# Substitutions in a minibinder against a Novosphingobium DUF4402 protein

Target, a DUF4402 domain-containing protein from Novosphingobium, or possibly one domain of it: MRHPCSNPPASRYRRAGIGCIAAAGLALTATPAAAGTVELVVVQPLDFGAMVVLGAARKQITPDGRITASGLAAVPGAREGAAEFILRYRPDSPGRSALLLVTLATASPLTVNGSTGTLTGLATDLPGLLGLTNGQSRTLRLTPCAALLCETRIRVGGTLTLSGGSTAASFSFPLQVTARLLAEL

Starting binder, 68 residues: MSSLEEAKRYRVTVKRLDEETGEVIAERTTILKRFSDVVKYIRAYLENDPDGYKIPVEPLDEDEEEEQ

The two are predicted to dock like this:
Amino acid sequence: MRHPCSNPPASRYRRAGIGCIAAAGLALTATPAAAGTVELVVVQPLDFGAMVVLGAARKQITPDGRITASGLAAVPGAREGAAEFILRYRPDSPGRSALLLVTLATASPLTVNGSTGTLTGLATDLPGLLGLTNGQSRTLRLTPCAALLCETRIRVGGTLTLSGGSTAASFSFPLQVTARLLAEL
Amino acid sequence: MSSLEEAKRYRVTVKRLDEETGEVIAERTTILKRFSDVVKYIRAYLENDPDGYKIPVEPLDEDEEEEQ
């Protein structure tokens, strides 16, 4: 049926190759059917745990959780590890993929009791986000999601560089990671 | 800070690392009673060779049991 749709239950701006939906007098409310959605769930922060710092020191956590340290003494049992996030994509129909804008921000440096901790060398286990640094954005193309929901786990490691006097300190960096849907493909 | 510095005792283990492999090739454990002692003890190791050691510091509060 080729008539302009005056049916209030649903409306679509009609073009060649697109399904017919229109709403009478509600063209401004004829927004497209809900596009897919994306959500980023924070599982855990980038946490360097507790330590005794005598001056200059360094600690590195890889995305897979390997830890190396120099110039500090570790306090075992303290919470430490790479940051972890779950990216949830709900396509508007199965089989779609998405183009996202991913932005990372964090407070760095931090100063605790005269010891300054600077976060550098952010690293992720997601190839599309290699080189993402504090205050930067990257476009990320997801693989097609054949289901109603697809999840991608993202782990983020980094390097803590310490300067300053001796202290008993704990450093944790809450990474503010956002993902915005730019397009469904 | 306050909770780490308030332990009754500290178990400090100094693990010497092989320069080429990074494997632990020797270790020594010492019990110290004050956080200031911990700082003094580990300083000599880390000042001389900050990459050559792993030094876990474990606070111990098990002496809070005064049971007869």

The site was a largely nonpolar patch of target strands and loops. The binder's helix 1 lay against target Val75 and Ala168, helix 2 covered target Val52 and Leu54, and a loop reached target Ser70 and Gly71. Binder strand 3 ran beside target Ala73 to Pro76, making backbone hydrogen bonds with Ala74.

All structures and binding effects described here were predicted, not measured. Each mutant was built on the best design so far, called the working design, and compared with it.

## Helix 2

Arg43→Met was disfavored by the calculation. The arginine had hydrogen-bonded to target Ser166, and the mutant could not be placed reliably on the target. Methionine is long but uncharged and cannot donate a hydrogen bond, so the position may need a polar or positive tip.

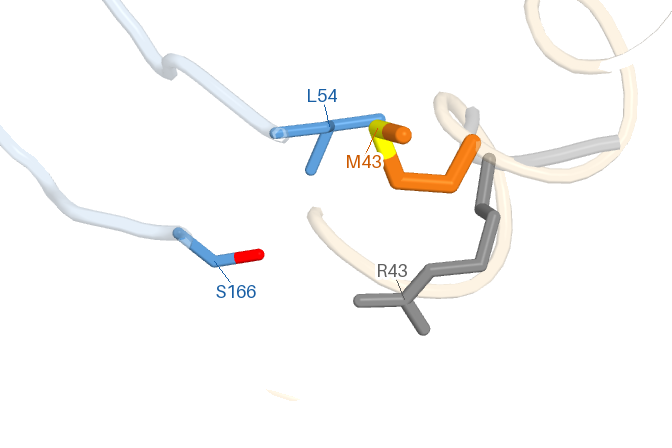
Arg43→Met overlaid on the earlier pose near target Leu54 and Ser166, with the old side chain gray, the new one orange and target residues blue. Here and below, any dashes link polar atoms that lie close in one sampled model; the description keeps to bonds found in a majority of the models.

The calculation disfavored Phe35→Thr. The phenylalanine had rested on target Val52 and Ala168, whereas the mutant's binding mode was uncertain. A small, partly polar threonine probably could not cover the nonpolar surface spanned by the ring.

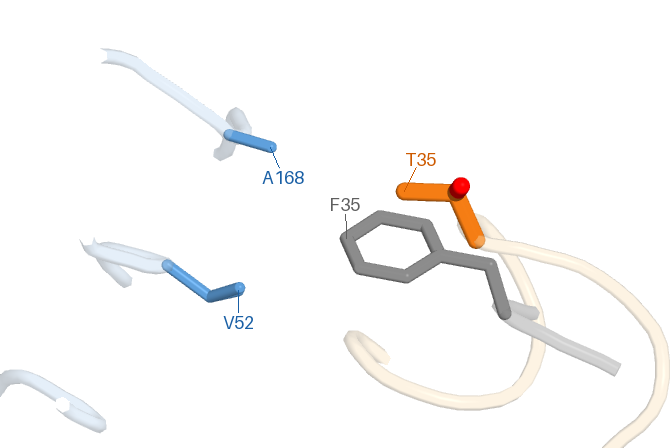
Phe35→Thr with target Val52 and Ala168.

## The loop, strand 3 and helix 1

Pro50→His with Ile55→Val made no appreciable difference to the calculation and was not kept. His50 lost the proline's backbone hydrogen bonds to target Ser70 and Gly71. Val55 only grazed target Ala73 and Ala74, where isoleucine had made side-chain and backbone contacts, respectively. Binder Leu46, Asp51 and Glu58 also lost contacts. Gains may have compensated: binder Glu5 hydrogen-bonded to target Thr167 and the Ala168 backbone, and binder Phe35 reached target Thr167.

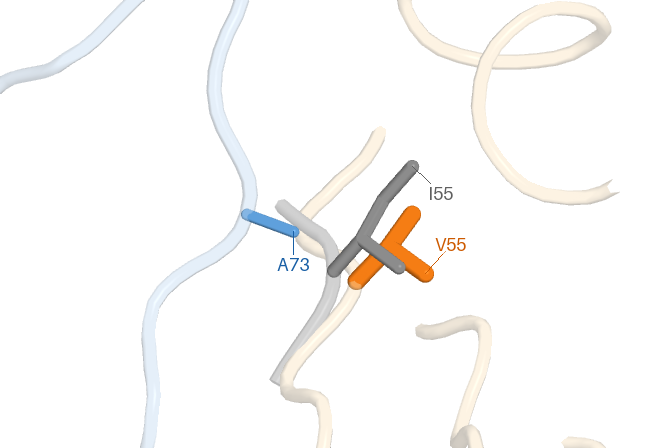
Ile55→Val with target Ala73.

Leu4→Tyr with Glu5→Met was disfavored. Leu4 had lain against target Val75 and Ala168, and Glu5 against that same alanine, but the mutant yielded no dependable pose. Either the bulkier ring or the loss of the carboxylate could have been responsible.

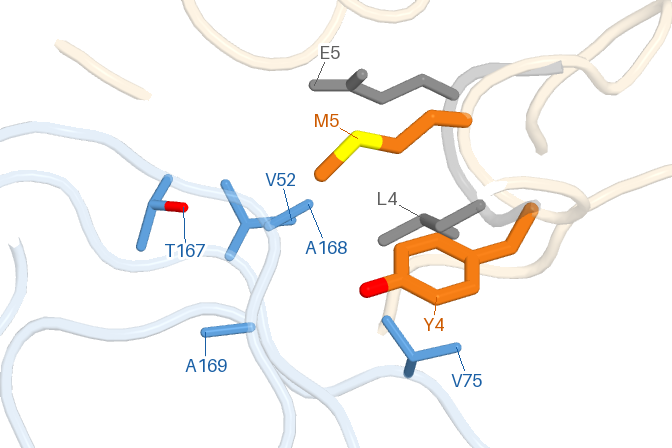
Leu4→Tyr and Glu5→Met overlaid on the earlier pose near target Val52, Val75, Thr167 and Ala168.

Pro56→Val was favored by the calculation and entered the working design. Valine sat against target Pro76, as proline had. Binder Phe35 lost touch with target Ala168, and binder Pro50 lost its hydrogen bond to target Ser70, so the contacts did not explain the gain. Valine suits an extended backbone and has the amide hydrogen that proline lacks, which may have steadied strand 3.

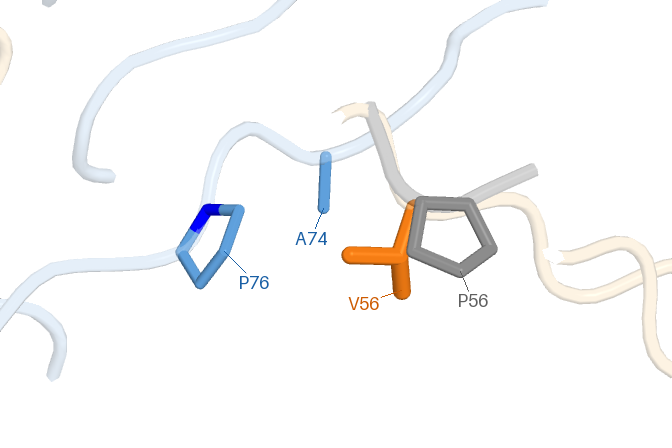
Pro56→Val with target Ala74 and Pro76.

## The face over target Val52 and Leu54

With Phe35→Met, the calculation disfavored the mutant. The ring had been lying on target Val52, and no trustworthy complex emerged without it. Methionine is hydrophobic but flexible and narrow, which suggested that hydrophobicity alone was insufficient here.

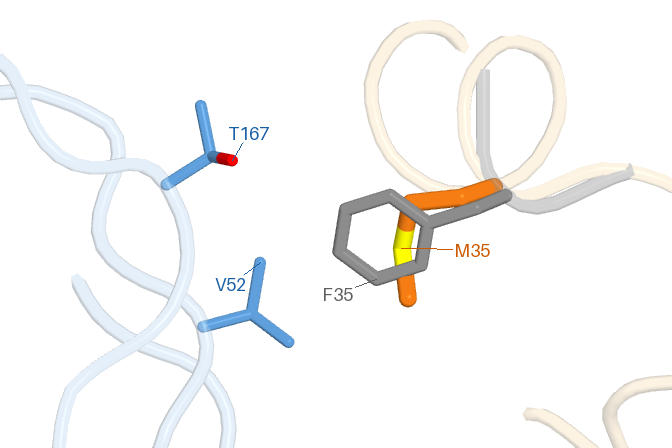
Phe35→Met overlaid on the earlier pose near target Val52 and Thr167.

Phe35→Leu was also disfavored. The binder shifted on the target, and the leucine met target Ala73 instead of Val52. The broad, flat ring may have set the seating of helix 2 in a way that a shorter, branched side chain could not.

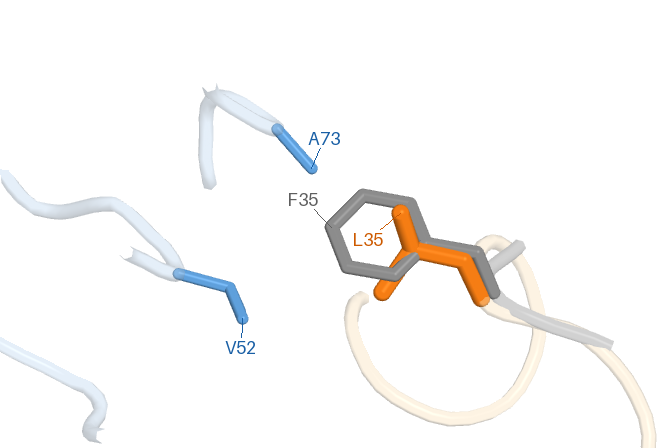
Phe35→Leu with target Val52 and Ala73, the old binder overlaid on the new pose.

The calculation strongly disfavored Val39→Met with Ile42→Leu. Val39 had only brushed target Val52 and Leu54, while Ile42 had sat firmly against both. The mutant's placement was unreliable. Both substitutions preserved nonpolar character, so shape was a plausible problem, though neither could be blamed individually.

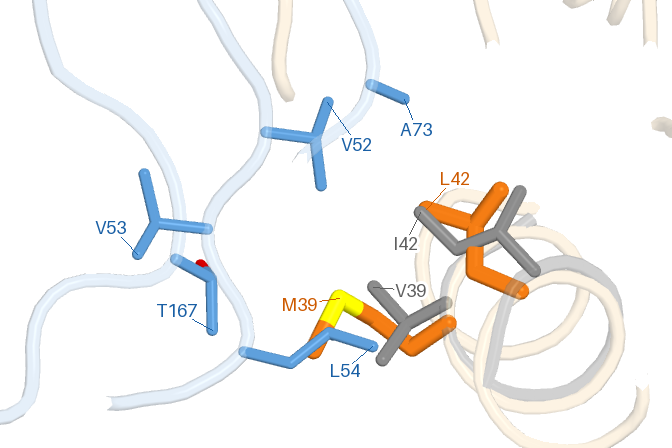
Val39→Met and Ile42→Leu overlaid on the earlier pose near target Val52, Leu54 and Ala73.

Leu46→Gln was disfavored by the calculation. Leucine had contacted target Leu54, Gly71 and Leu72. Glutamine kept the first two and hydrogen-bonded to the Gly71 backbone, but lost Leu72. Elsewhere, binder Asp51 lost its hydrogen bond to target Ser70, while binder Glu5 bonded to the target Ala168 backbone and binder Phe35 touched target Thr167. An amide is costly to strip of water, and the new bonds apparently did not repay the lost leucine packing.

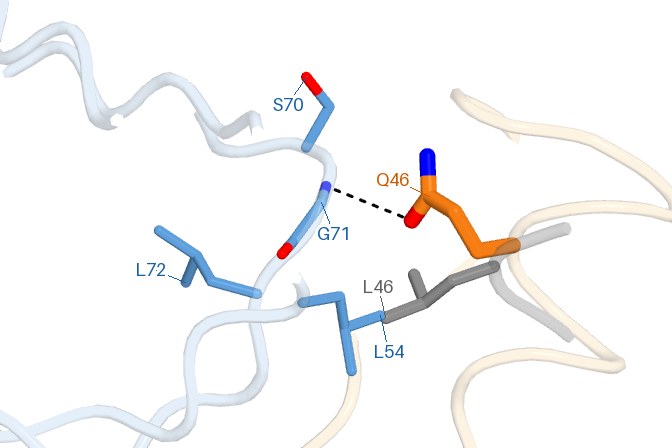
Leu46→Gln with target Leu54, Ser70, Gly71 and Leu72.

## Around target Val52 and Val75

Leu4→Glu with Val57→Leu was heavily disfavored. Leu4 had contacted target Val75, and Val57 had touched target Val52 while pairing its backbone with target Ala74. The model could not position this mutant with confidence. A charge beside a nonpolar residue or a larger side chain at the paired strand could each have done harm.

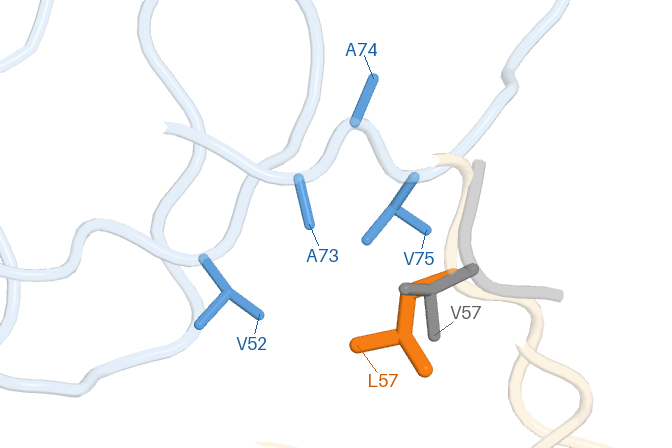
Val57→Leu with target Val52, Ala73, Ala74 and Val75.

The calculation disfavored Phe35→Gln. Unlike the ring on target Val52, glutamine held no lasting contact with the target. Binder Pro50 regained its backbone hydrogen bond to target Ser70, but that seemed a poor exchange for nonpolar cover at position 35.

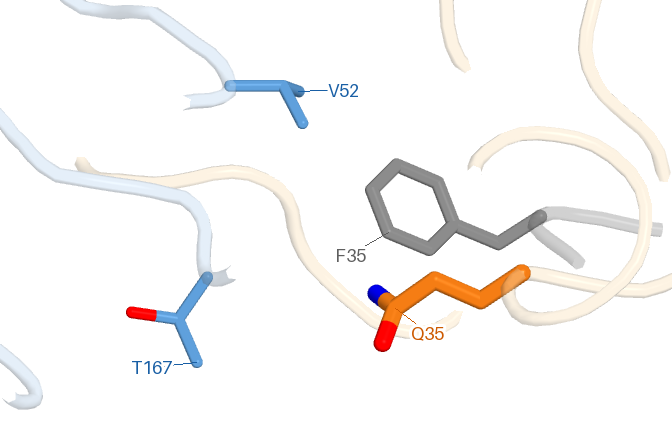
Phe35→Gln with target Val52 and Thr167.

## The C-terminal tail

Gln68→Tyr was neither favored nor disfavored, and the working design kept glutamine. Neither side chain engaged the target consistently. Binder Glu5 picked up a contact with target Ala168, without evident benefit. The added ring presumably had nothing within reach to bind.

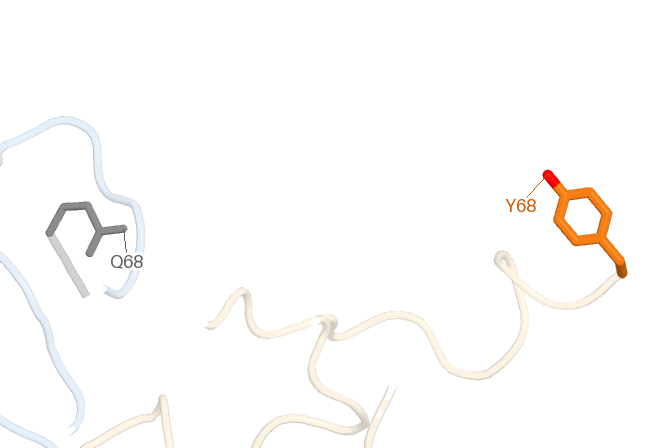
Gln68→Tyr, with the old binder overlaid on the new pose and no target residue near enough to draw.

## The helices and the paired strand

Ile42→Met was favored and carried forward. Methionine kept the isoleucine's contacts with target Val52 and Leu54 and extended to target Leu72 and Ala73. Its longer, unbranched chain probably fitted this surface more completely than isoleucine, or than the leucine tried alongside Met39. In addition, binder Glu5 gained packing and a hydrogen bond with target Ala168, and binder Phe35 reached target Thr167.

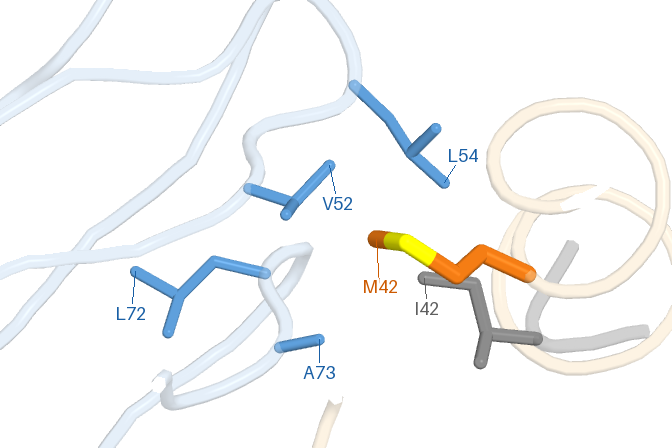
Ile42→Met with target Val52, Leu54, Leu72 and Ala73.

The calculation favored Leu4→Ile with Glu6→Ser, and both joined the working design. Isoleucine touched target Val75 and Ala168 just as leucine had, and position 6 had no persistent target contact before or after. The new contacts were on strand 3, where binder Val57 met target Ala73 and binder Pro59 met target Val75. A subtle reseating may have helped, but the two substitutions were not tested separately.

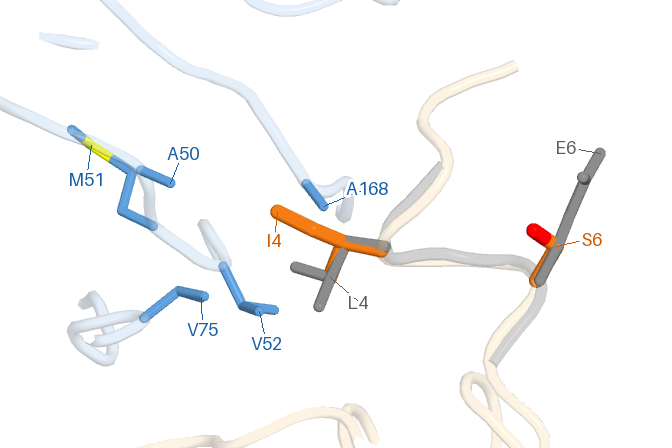
Leu4→Ile and Glu6→Ser with target Val52, Val75 and Ala168.

Arg43→Lys with Ala44→Gly was favored by the calculation, and the pair was adopted. Lysine gave up the hydrogen bond to target Ser166 and lay against target Leu54 instead. Neither residue at position 44 held onto the target. The Ser166 bond was therefore dispensable in this setting. Given the earlier methionine result, a long chain with a positive tip may be what suits position 43, although the glycine could have contributed to the gain.

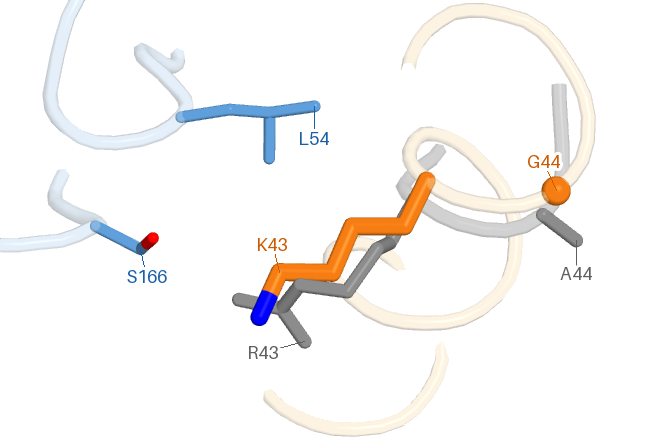
Arg43→Lys and Ala44→Gly with target Leu54 and Ser166.

Phe35→Arg was strongly disfavored by the calculation. The ring now spanned target Val52, Thr167 and Ala168, and replacing it left the complex poorly defined. Arginine has size and a flat end group, but its charge was probably ill suited to this mostly nonpolar patch.

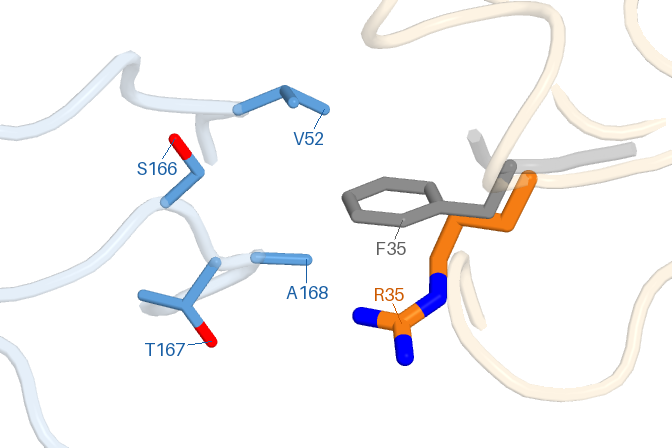
Phe35→Arg with target Val52, Ser166, Thr167 and Ala168.

For Val57→Glu, the calculation strongly disfavored the mutant. Valine had nestled against target Val52 and Ala73 and shared backbone hydrogen bonding with target Ala74. No convincing pose was found with glutamate, which likely put a carboxylate among nonpolar side chains and supported the strand less well.

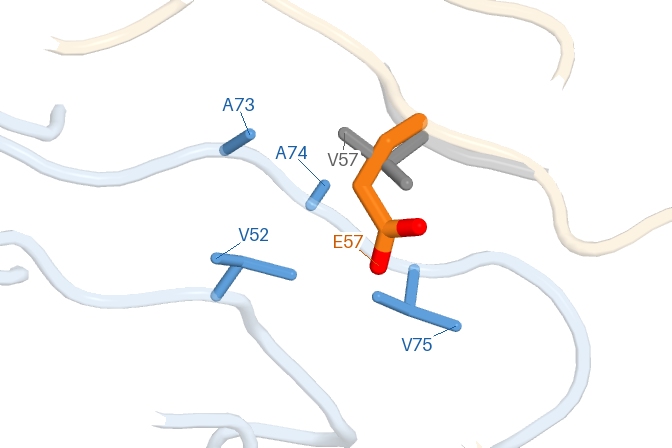
Val57→Glu overlaid on the earlier pose near target Val52, Ala73, Ala74 and Val75.

## The complex as a whole

The best design overall: MSSIESAKRYRVTVKRLDEETGEVIAERTTILKRFSDVVKYMKGYLENDPDGYKIVVEPLDEDEEEEQ

It carried Leu4→Ile, Glu6→Ser, Ile42→Met, Arg43→Lys, Ala44→Gly and Pro56→Val. The calculation favored it over the start by a wide margin and predicted its interface with confidence.

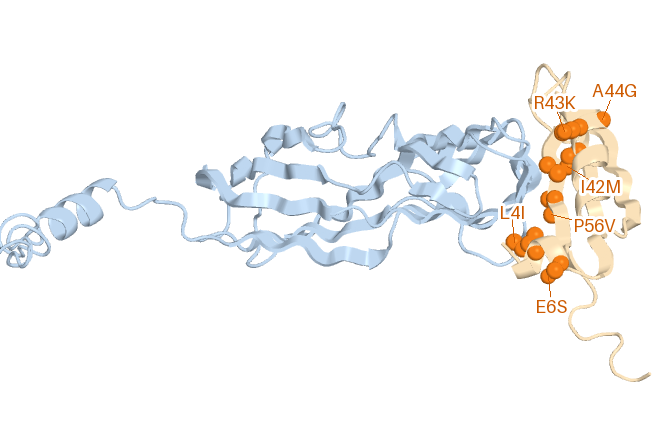
The whole final complex, with the target pale blue, the binder pale orange and side chains that differ from the start as orange spheres.

Against this target, the predictions favor well-fitted nonpolar cover from helix 2. That means an aromatic ring at binder position 35 over target Val52, Thr167 and Ala168, a flexible methionine at 42 reaching target Val52, Leu54, Leu72 and Ala73, and leucine at 46 against target Leu54 and Leu72. On strand 3 they favor valine at 56 beside target Pro76, and a compact hydrophobe at 57, with the backbones of binder 55 and 57 paired to target Ala74.

Around that core, the best model had a branched aliphatic side chain at binder position 4 on target Val75 and Ala168, and a long, positive one at 43 on target Leu54. Binder Glu5 hydrogen-bonded to target Asn113, Thr167 and the Ala168 backbone, and binder Asp51 to target Ser70. Support for these choices was less direct, coming from paired substitutions or modelled contacts alone.

The predictions argue against charge at binder positions 35 and 57, smaller or nonaromatic side chains at 35, methionine at 43, and trading nonpolar packing at 46 for a hydrogen bond.